Biochemist: Which surface does this antibody Fv cover on its target, an acyl carrier protein from a Planctomycetota bacterium?

The target is: MGIPTINQRVTAAIAEEFELDSAQITPDARLIEDLGLDSLDSVDLIAALEREFKVKCPEAEARNLRTVGEIFEFVAQLQPA

The starting design is: VH: QVQLVQSGAEVKKPGSSVKVSCKASGGLFSIFYISWVRQAPGQGLEWMGWIRVFDSETNYAQKFQGRVIITADESSNTAYMELNSLKSEDTAVYYCAKKDFYDPESDDYTPSSPLAIWGQGTMVTVSS VL: DIVLTQTPLSLPVSLGDQASISCRSSQSLLHSNGNTYLHWYLQKPGQSPKLLIYKVSNRASGVPDRFSGSGSGTDFTLKISRVEAEDLGVYFCSQTLEYYLATFGAGTKLELK

Predicted complex (target, then binder):
């Protein structure tokens, strides 16, 4: 299938926003401990996801995300019916 | 590992209400969809509705619209299903269930994943 | 609403038999993304339903290879190559074509003759 997966789109958005190697962005990767993102990066993460998926992300809930896999699941839930 | 543990069995009179709880452990509860499915004795599975925890958006099967209220409390990692105006045909086991958005076949996440994680069920008996 | 019709409703077997259960959908379960969102559950007596097969033919974790699923569009089949005592119970097909909605077939009871 030529349509990018949610994983691919999220990975690309994170890699671009935070200038990370896509190979680092695995489902088990922890945002702070493994990717080096600080507590203030949650605003930039939300903005990147909103831009890529054209959705509104609740900031309070997005700040609870700890791993890339949780971001994948969060974004999947925001997809239109 | 996500686990769902439900409240205990209840006996109710017709016309009353029941509120069943579903406590989650593991995972991040705020990003869950929790579905409720019931099964009358000797019968099949009947989907009742879901809640998206982080914004409390709900969707109810038409049959239950107006009688069912599904809620979630993030502070206790617990979802609730309340069914009002109980009748004898509401006697059933009530399950909460969660989809696992991860699809191992495609190594991707999808909202179309099936309900993979189920609570143990709560028997609700409605009798006079 | 999508209606799933299972046949048979009761399937008596002897241990070691091959079993075959059918599920027919009132409309195609093929999504525009190429996936078909038809799933199978087993509910053993006194237990919660357990996911057995997802997306027609993919076995869930820990499901023995004697279980296989097939089909496309509106017609689907679950096969058990050699029934064991632990396979007895009620089998449900389910669809999730509409992302956040699930519906179920009426169930097929696999029971000893």

Structural biologist: Mostly the C-terminal helix and its flanking loops, plus a patch near the N-terminus. Heavy Leu28, Ile31 and Phe54 cover a partly hydrophobic area around target Leu65 and Phe74. Heavy CDR3 lies along target Phe72 to Gln77, and light CDR3 meets the tail. Numbering is sequential along each chain. Every structure and binding effect here is computed, not measured.

Biochemist: What do heavy Pro111Tyr and light Tyr99Gln do in the first trial?

Structural biologist: They are predicted to be damaging. Originally heavy Pro111 grazes target Ala76 and Gln79, and light Tyr99 rests against target Pro80. The variant cannot be placed reliably, so neither swap can be singled out.

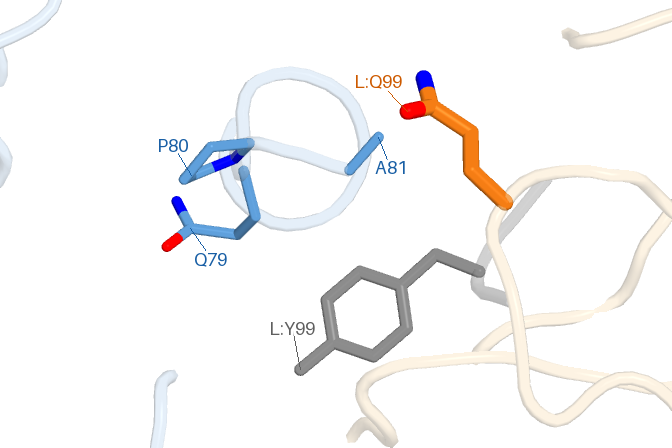
Light Tyr99Gln, laid onto the earlier pose, near target Gln79, Pro80 and Ala81, with the old side chain gray, the new orange and target residues blue. Each close-up shows one of several predicted models, with close polar atoms joined by dashes; the text follows the consensus of the predictions, so the two can differ.

Biochemist: And heavy Asp108Tyr with heavy Thr110Val?

Structural biologist: This pair is also predicted to be damaging. Heavy Asp108 touches target Thr5 and hydrogen-bonds to the Asn7 backbone, while heavy Thr110 brushes target Ala76. Losing small polar groups may matter, but the new pose is uncertain.

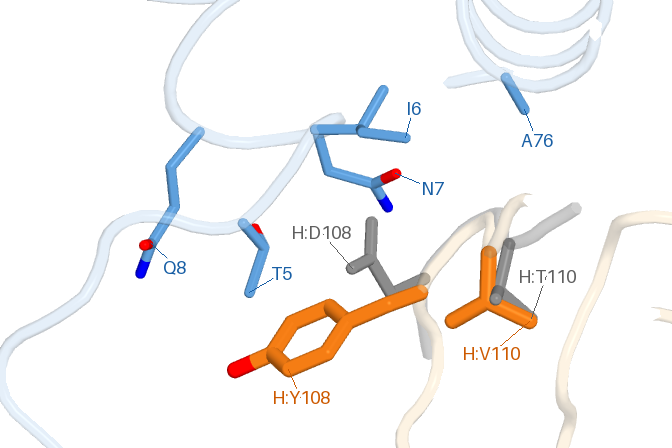
Heavy Asp108Tyr and Thr110Val near target Thr5, Asn7 and Ala76.

Biochemist: What about heavy Pro111Ser alone?

Structural biologist: It is predicted to be tolerated, with no real change, so the starting design remains the baseline, our best so far. Serine still grazes target Ala76, though not Gln79. The proline ring seems dispensable here.

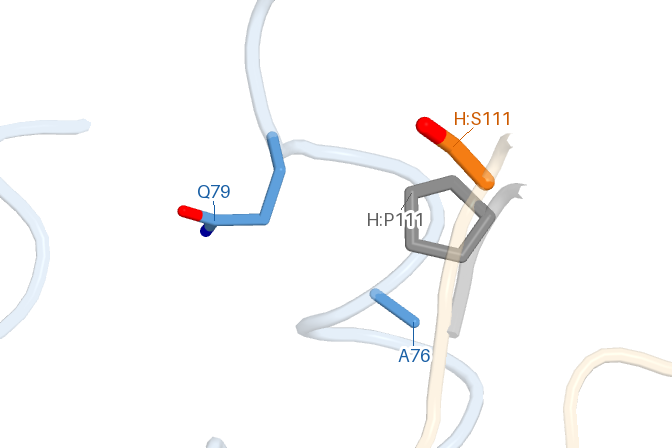
Heavy Pro111Ser beside target Ala76 and Gln79.

Biochemist: How do heavy Tyr33Asp, light Tyr99Asn and light Tyr100Trp fare?

Structural biologist: Together they are predicted to be advantageous, and become the baseline. Heavy 33 loses its hydrogen bond to the target Gln77 backbone, and light 100 its bonds to the Gln77 and Gln79 backbones. However, heavy Arg52 now meets Gln77, and light Asn99 trades the target Pro80 contact for Ala81 and a bond to the Gln79 backbone. The credit cannot be divided.

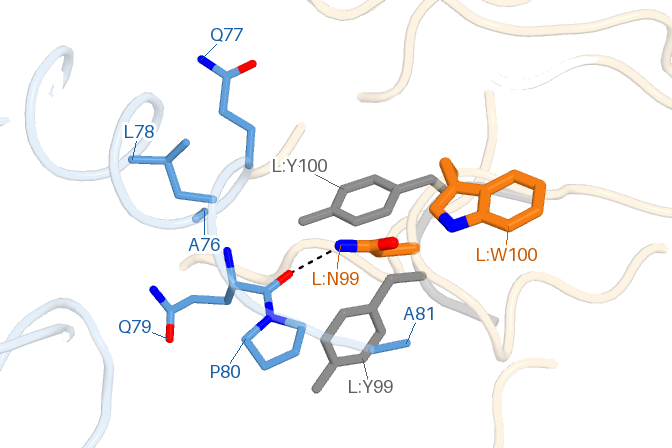
Light Tyr99Asn and Tyr100Trp along target Ala76 to Ala81.

Biochemist: Then heavy Asp33Leu?

Structural biologist: That swap is predicted to be advantageous and is kept. Both side chains only skim target Gln77. Light Trp100 gains contact with target Ala81, while light Asn99 loses its Gln79 bond. Perhaps leucine avoids the cost of partly burying a charge, or of bringing one near an acidic target.

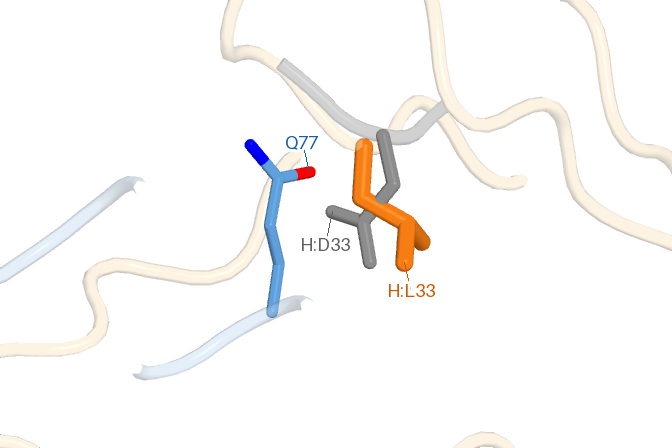
Heavy Asp33Leu beside target Gln77.

Biochemist: What happens with light Trp100Asn?

Structural biologist: It is predicted to be tolerated, without gain, so the baseline keeps tryptophan. Asparagine gives up target Ala81 and finds no lasting partner, suggesting that this contact is worth little.

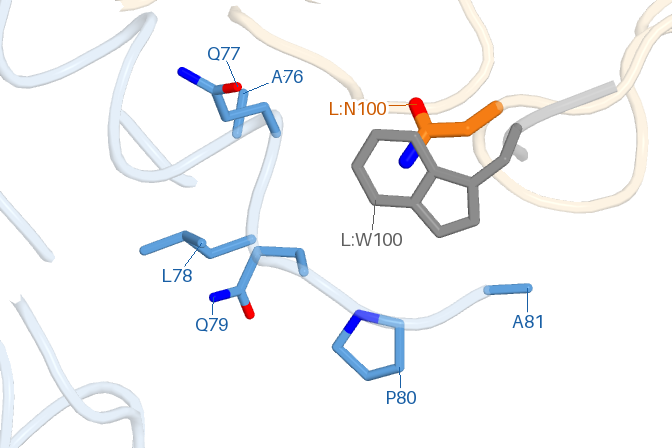
Light Trp100Asn near target Ala76 to Ala81.

Biochemist: And heavy Asp107Gly with light Trp100Phe?

Structural biologist: The combination is predicted to be advantageous, and both carry forward. Heavy 107 bonds to target Asn7 through its backbone, which glycine still does. Light Phe100 lies against target Gln77 instead of Ala81, while heavy Asp108 loses bonds to the target Ile6 and Asn7 backbones. Either the shed charge or the smaller ring could be responsible.

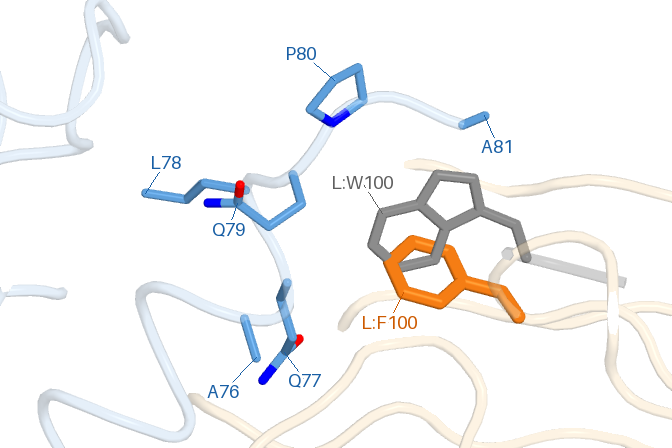
Light Trp100Phe along target Ala76 to Ala81.

Biochemist: What comes of heavy Leu28Asp with heavy Tyr109Leu?

Structural biologist: They are predicted to be severely damaging. In the baseline, heavy Leu28 covers target Asn64, Leu65 and Glu70, and heavy Tyr109 lies against target Phe72 and Glu73. No dependable pose emerges, but a carboxylate beside Glu70 and a missing ring beside Phe72 are both plausible causes.

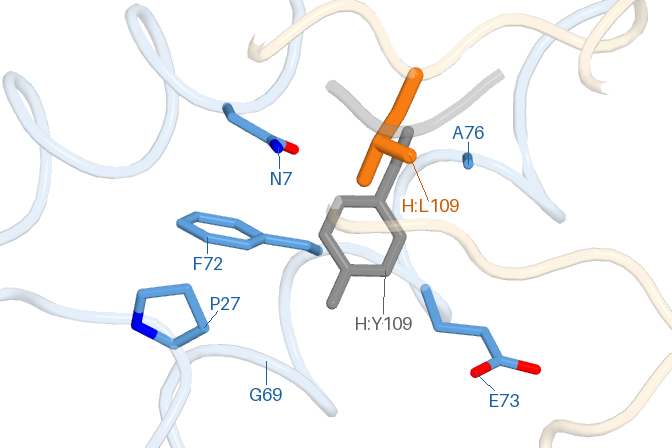
Heavy Tyr109Leu near target Asn7, Phe72 and Glu73.

Biochemist: How about heavy Lys99Tyr and heavy Phe101Tyr?

Structural biologist: The pair is predicted to be damaging. Heavy Tyr101 keeps phenylalanine's contacts with target Glu73, Ala76 and Gln77, but heavy 99 loses its slight touch on Glu73. Light Asn99 also lets go of target Pro80 and Ala81. Removing a positive charge near Glu73 may hurt, as may the added hydroxyl at heavy 101.

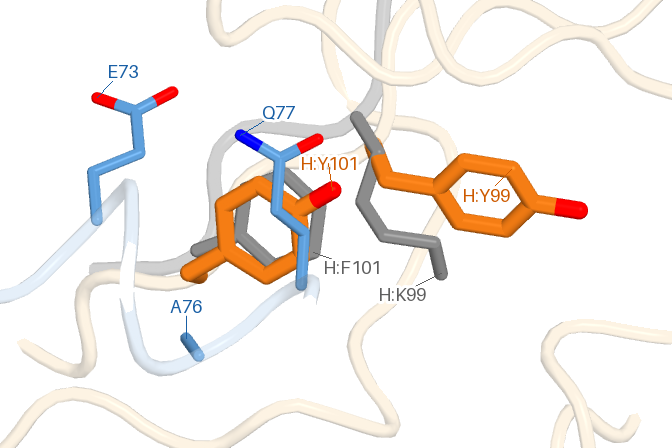
Heavy Phe101Tyr and Lys99Tyr near target Glu73, Ala76 and Gln77.

Biochemist: What of heavy Arg52Gln, heavy Thr110Ser and light Asn99Tyr?

Structural biologist: This trial is predicted to be damaging. Heavy Arg52 lies against target Gln77 and bonds to its backbone, whereas glutamine hardly reaches it. Heavy Ser110 drifts off target Ala76. Light Tyr99 spreads over target Gln79 to Ala81 but lacks asparagine's bond to the Pro80 backbone. The lost hydrogen bonds may outweigh the added surface.

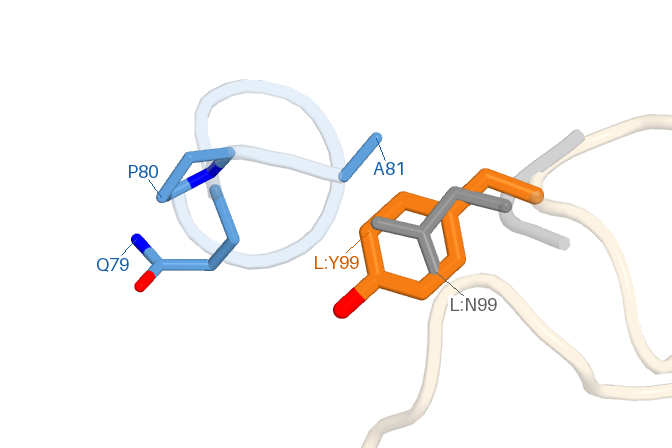
Light Asn99Tyr beside target Gln79, Pro80 and Ala81.

Biochemist: And heavy Ile31Asn, Asp100Ser and Asp108Gln?

Structural biologist: These three are predicted to be advantageous, giving a new baseline. Heavy Asn31 gives up isoleucine's contacts with target Leu65 and Glu73, keeps Phe74 and Gln77, and bonds to the Glu70 backbone. Heavy Gln108 hydrogen-bonds to target Thr5 and Asn7, where aspartate only touched Thr5. Heavy 100 stays clear of the target. The new bonds and the removal of two negative charges could both contribute.

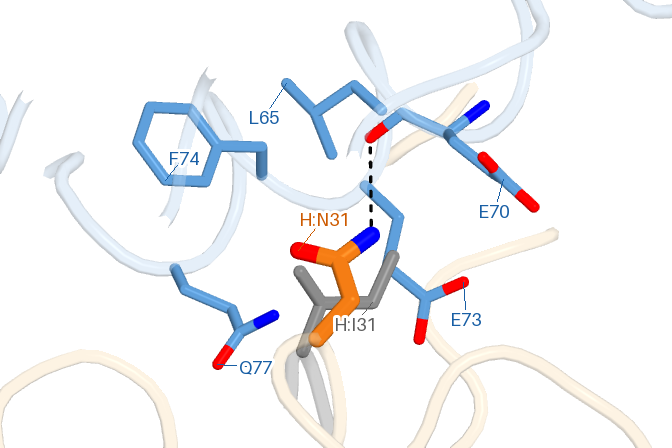
Heavy Ile31Asn among target Leu65, Glu70, Glu73, Phe74 and Gln77.

Biochemist: What do heavy Phe101Arg and heavy Tyr109Phe do?

Structural biologist: They are predicted to be highly damaging. Heavy Phe101 spans target Glu73, Ala76 and Gln77, while heavy Tyr109 meets Phe72 and Glu73 and bonds to Asn7 through its own backbone. The variant's placement is unreliable. Arginine may be a poor substitute for a flat ring, or the tyrosine hydroxyl may matter in ways the contacts don't show.

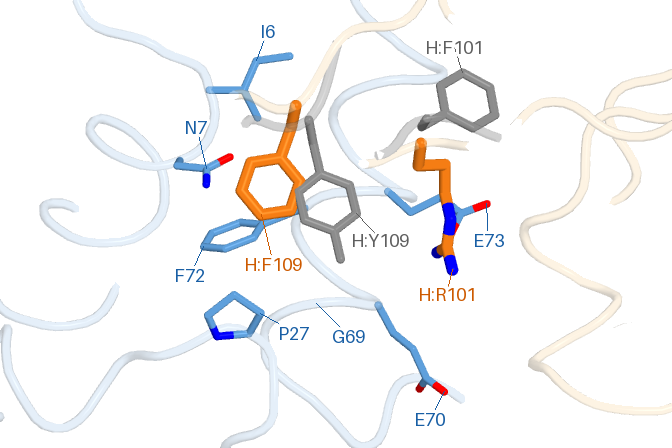
Heavy Tyr109Phe and Phe101Arg, laid onto the earlier pose, near target Asn7, Phe72 and Glu73.

Biochemist: How do heavy Glu57Lys and light Glu98Arg turn out?

Structural biologist: Both together are predicted to be advantageous and join the baseline. Neither glutamate has a stable target contact, nor does heavy Lys57, and light Arg98 only grazes target Ala81. Heavy Glu74 also no longer sits close to the like charge of target Glu61. I infer better long-range electrostatics with this acidic protein.

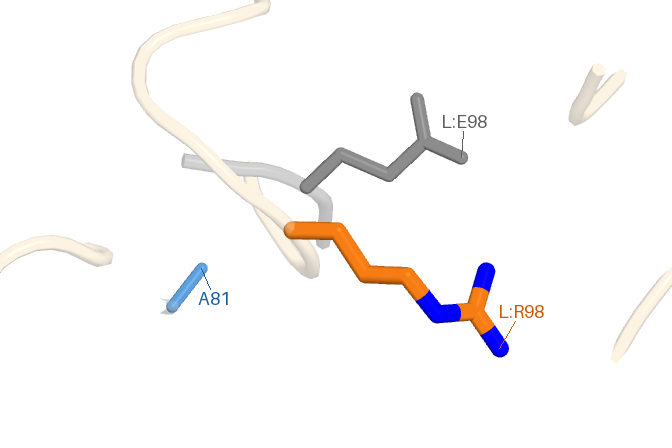
Light Glu98Arg near target Ala81.

Biochemist: And heavy Arg52Phe, Tyr109Phe and Pro111Ile?

Structural biologist: That set is predicted to be severely damaging. In the baseline, heavy Arg52 bonds to the target Gln77 backbone, heavy Tyr109 covers target Gly69, Phe72 and Glu73, and heavy Pro111 touches target Ala81. Phenylalanine cannot make arginine's bond, but without a trustworthy pose the blame stays shared.

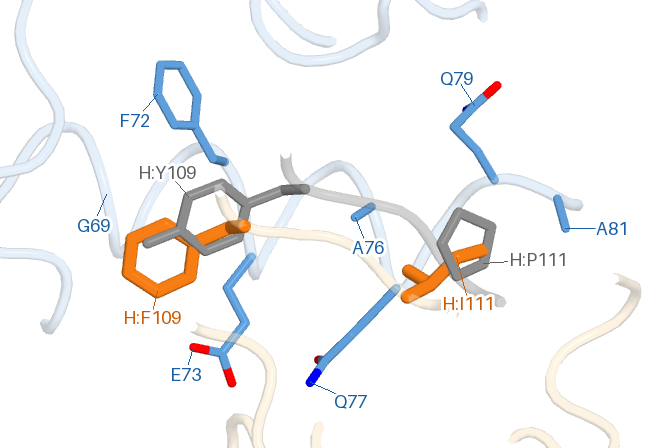
Heavy Tyr109Phe and Pro111Ile near target Phe72, Glu73, Ala76 and Ala81.

Biochemist: What about light Ser32Gly?

Structural biologist: It is predicted to be tolerated, making little difference, and the baseline stands. Either residue just brushes target Ile3, so the position seems peripheral.

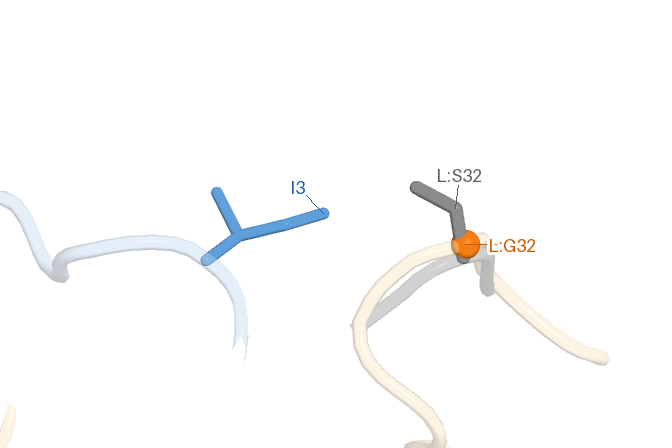
Light Ser32Gly near target Ile3.

Biochemist: And heavy Asn31Ile, Gln108Asp and Thr110Ser?

Structural biologist: The trio is predicted to be damaging. Heavy Ile31 regains target Leu65 and Glu73 but loses the bonds to Glu61 and Glu70, and heavy Asp108 loses the bond to target Thr5. Heavy Ser30 releases target Asn64, and heavy Glu74 again approaches target Glu61. This supports asparagine and glutamine, although heavy Ser110, which stops brushing target Ile6, clouds the comparison.

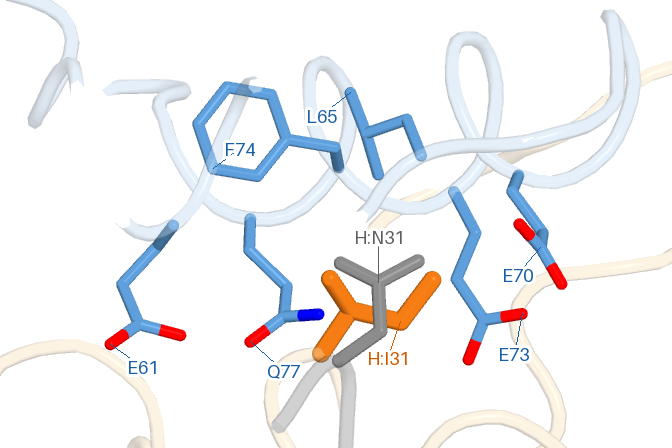
Heavy Asn31Ile among target Glu61, Leu65, Glu70 and Phe74.

Biochemist: Which design is best overall?

Structural biologist: The baseline reached with heavy Glu57Lys and light Glu98Arg. It also carries heavy Ile31Asn, Tyr33Leu, Asp100Ser, Asp107Gly and Asp108Gln, and light Tyr99Asn and Tyr100Phe. It is predicted to bind far better than the start, with a confidently modelled interface.

Its sequence is: VH: QVQLVQSGAEVKKPGSSVKVSCKASGGLFSNFLISWVRQAPGQGLEWMGWIRVFDSKTNYAQKFQGRVIITADESSNTAYMELNSLKSEDTAVYYCAKKSFYDPESGQYTPSSPLAIWGQGTMVTVSS VL: DIVLTQTPLSLPVSLGDQASISCRSSQSLLHSNGNTYLHWYLQKPGQSPKLLIYKVSNRASGVPDRFSGSGSGTDFTLKISRVEAEDLGVYFCSQTLRNFLATFGAGTKLELK

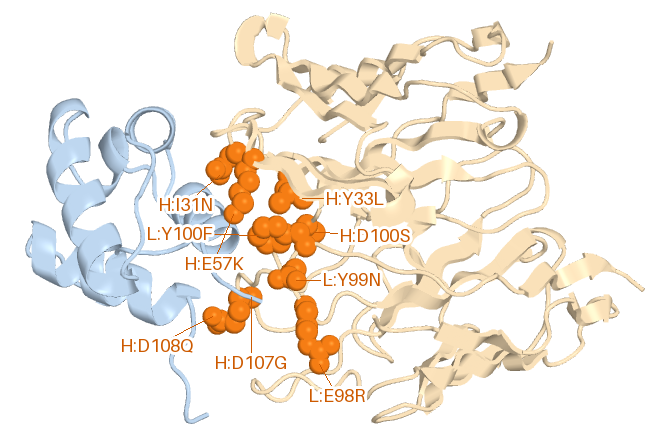
The final complex, with the target pale blue, the binder pale orange and side chains that differ from the start as orange spheres.

Biochemist: So what does this target want from a binder?

Structural biologist: The predictions favor rings against its C-terminal helix: heavy Phe54 by target Phe74 and Leu78, heavy Tyr109 by Phe72, and heavy Phe101 and light Phe100 by Gln77. Heavy Leu28 covers target Leu65, and leucine beats aspartate at heavy 33. Around these they favor polar partners: heavy Ser30 and Asn31 for target Glu61, Asn64 and Glu70, heavy Arg52 for the Gln77 backbone, heavy Lys98 for a salt bridge to Glu73, and heavy Gln108 for Thr5.

Heavy 111 tolerates serine and light 32 glycine. The predictions argue against surplus acidic residues near the interface, and against replacing heavy Arg52, Phe101 or Tyr109. Those three only ever change alongside other swaps, but all the largest predicted losses involve replacing heavy Tyr109.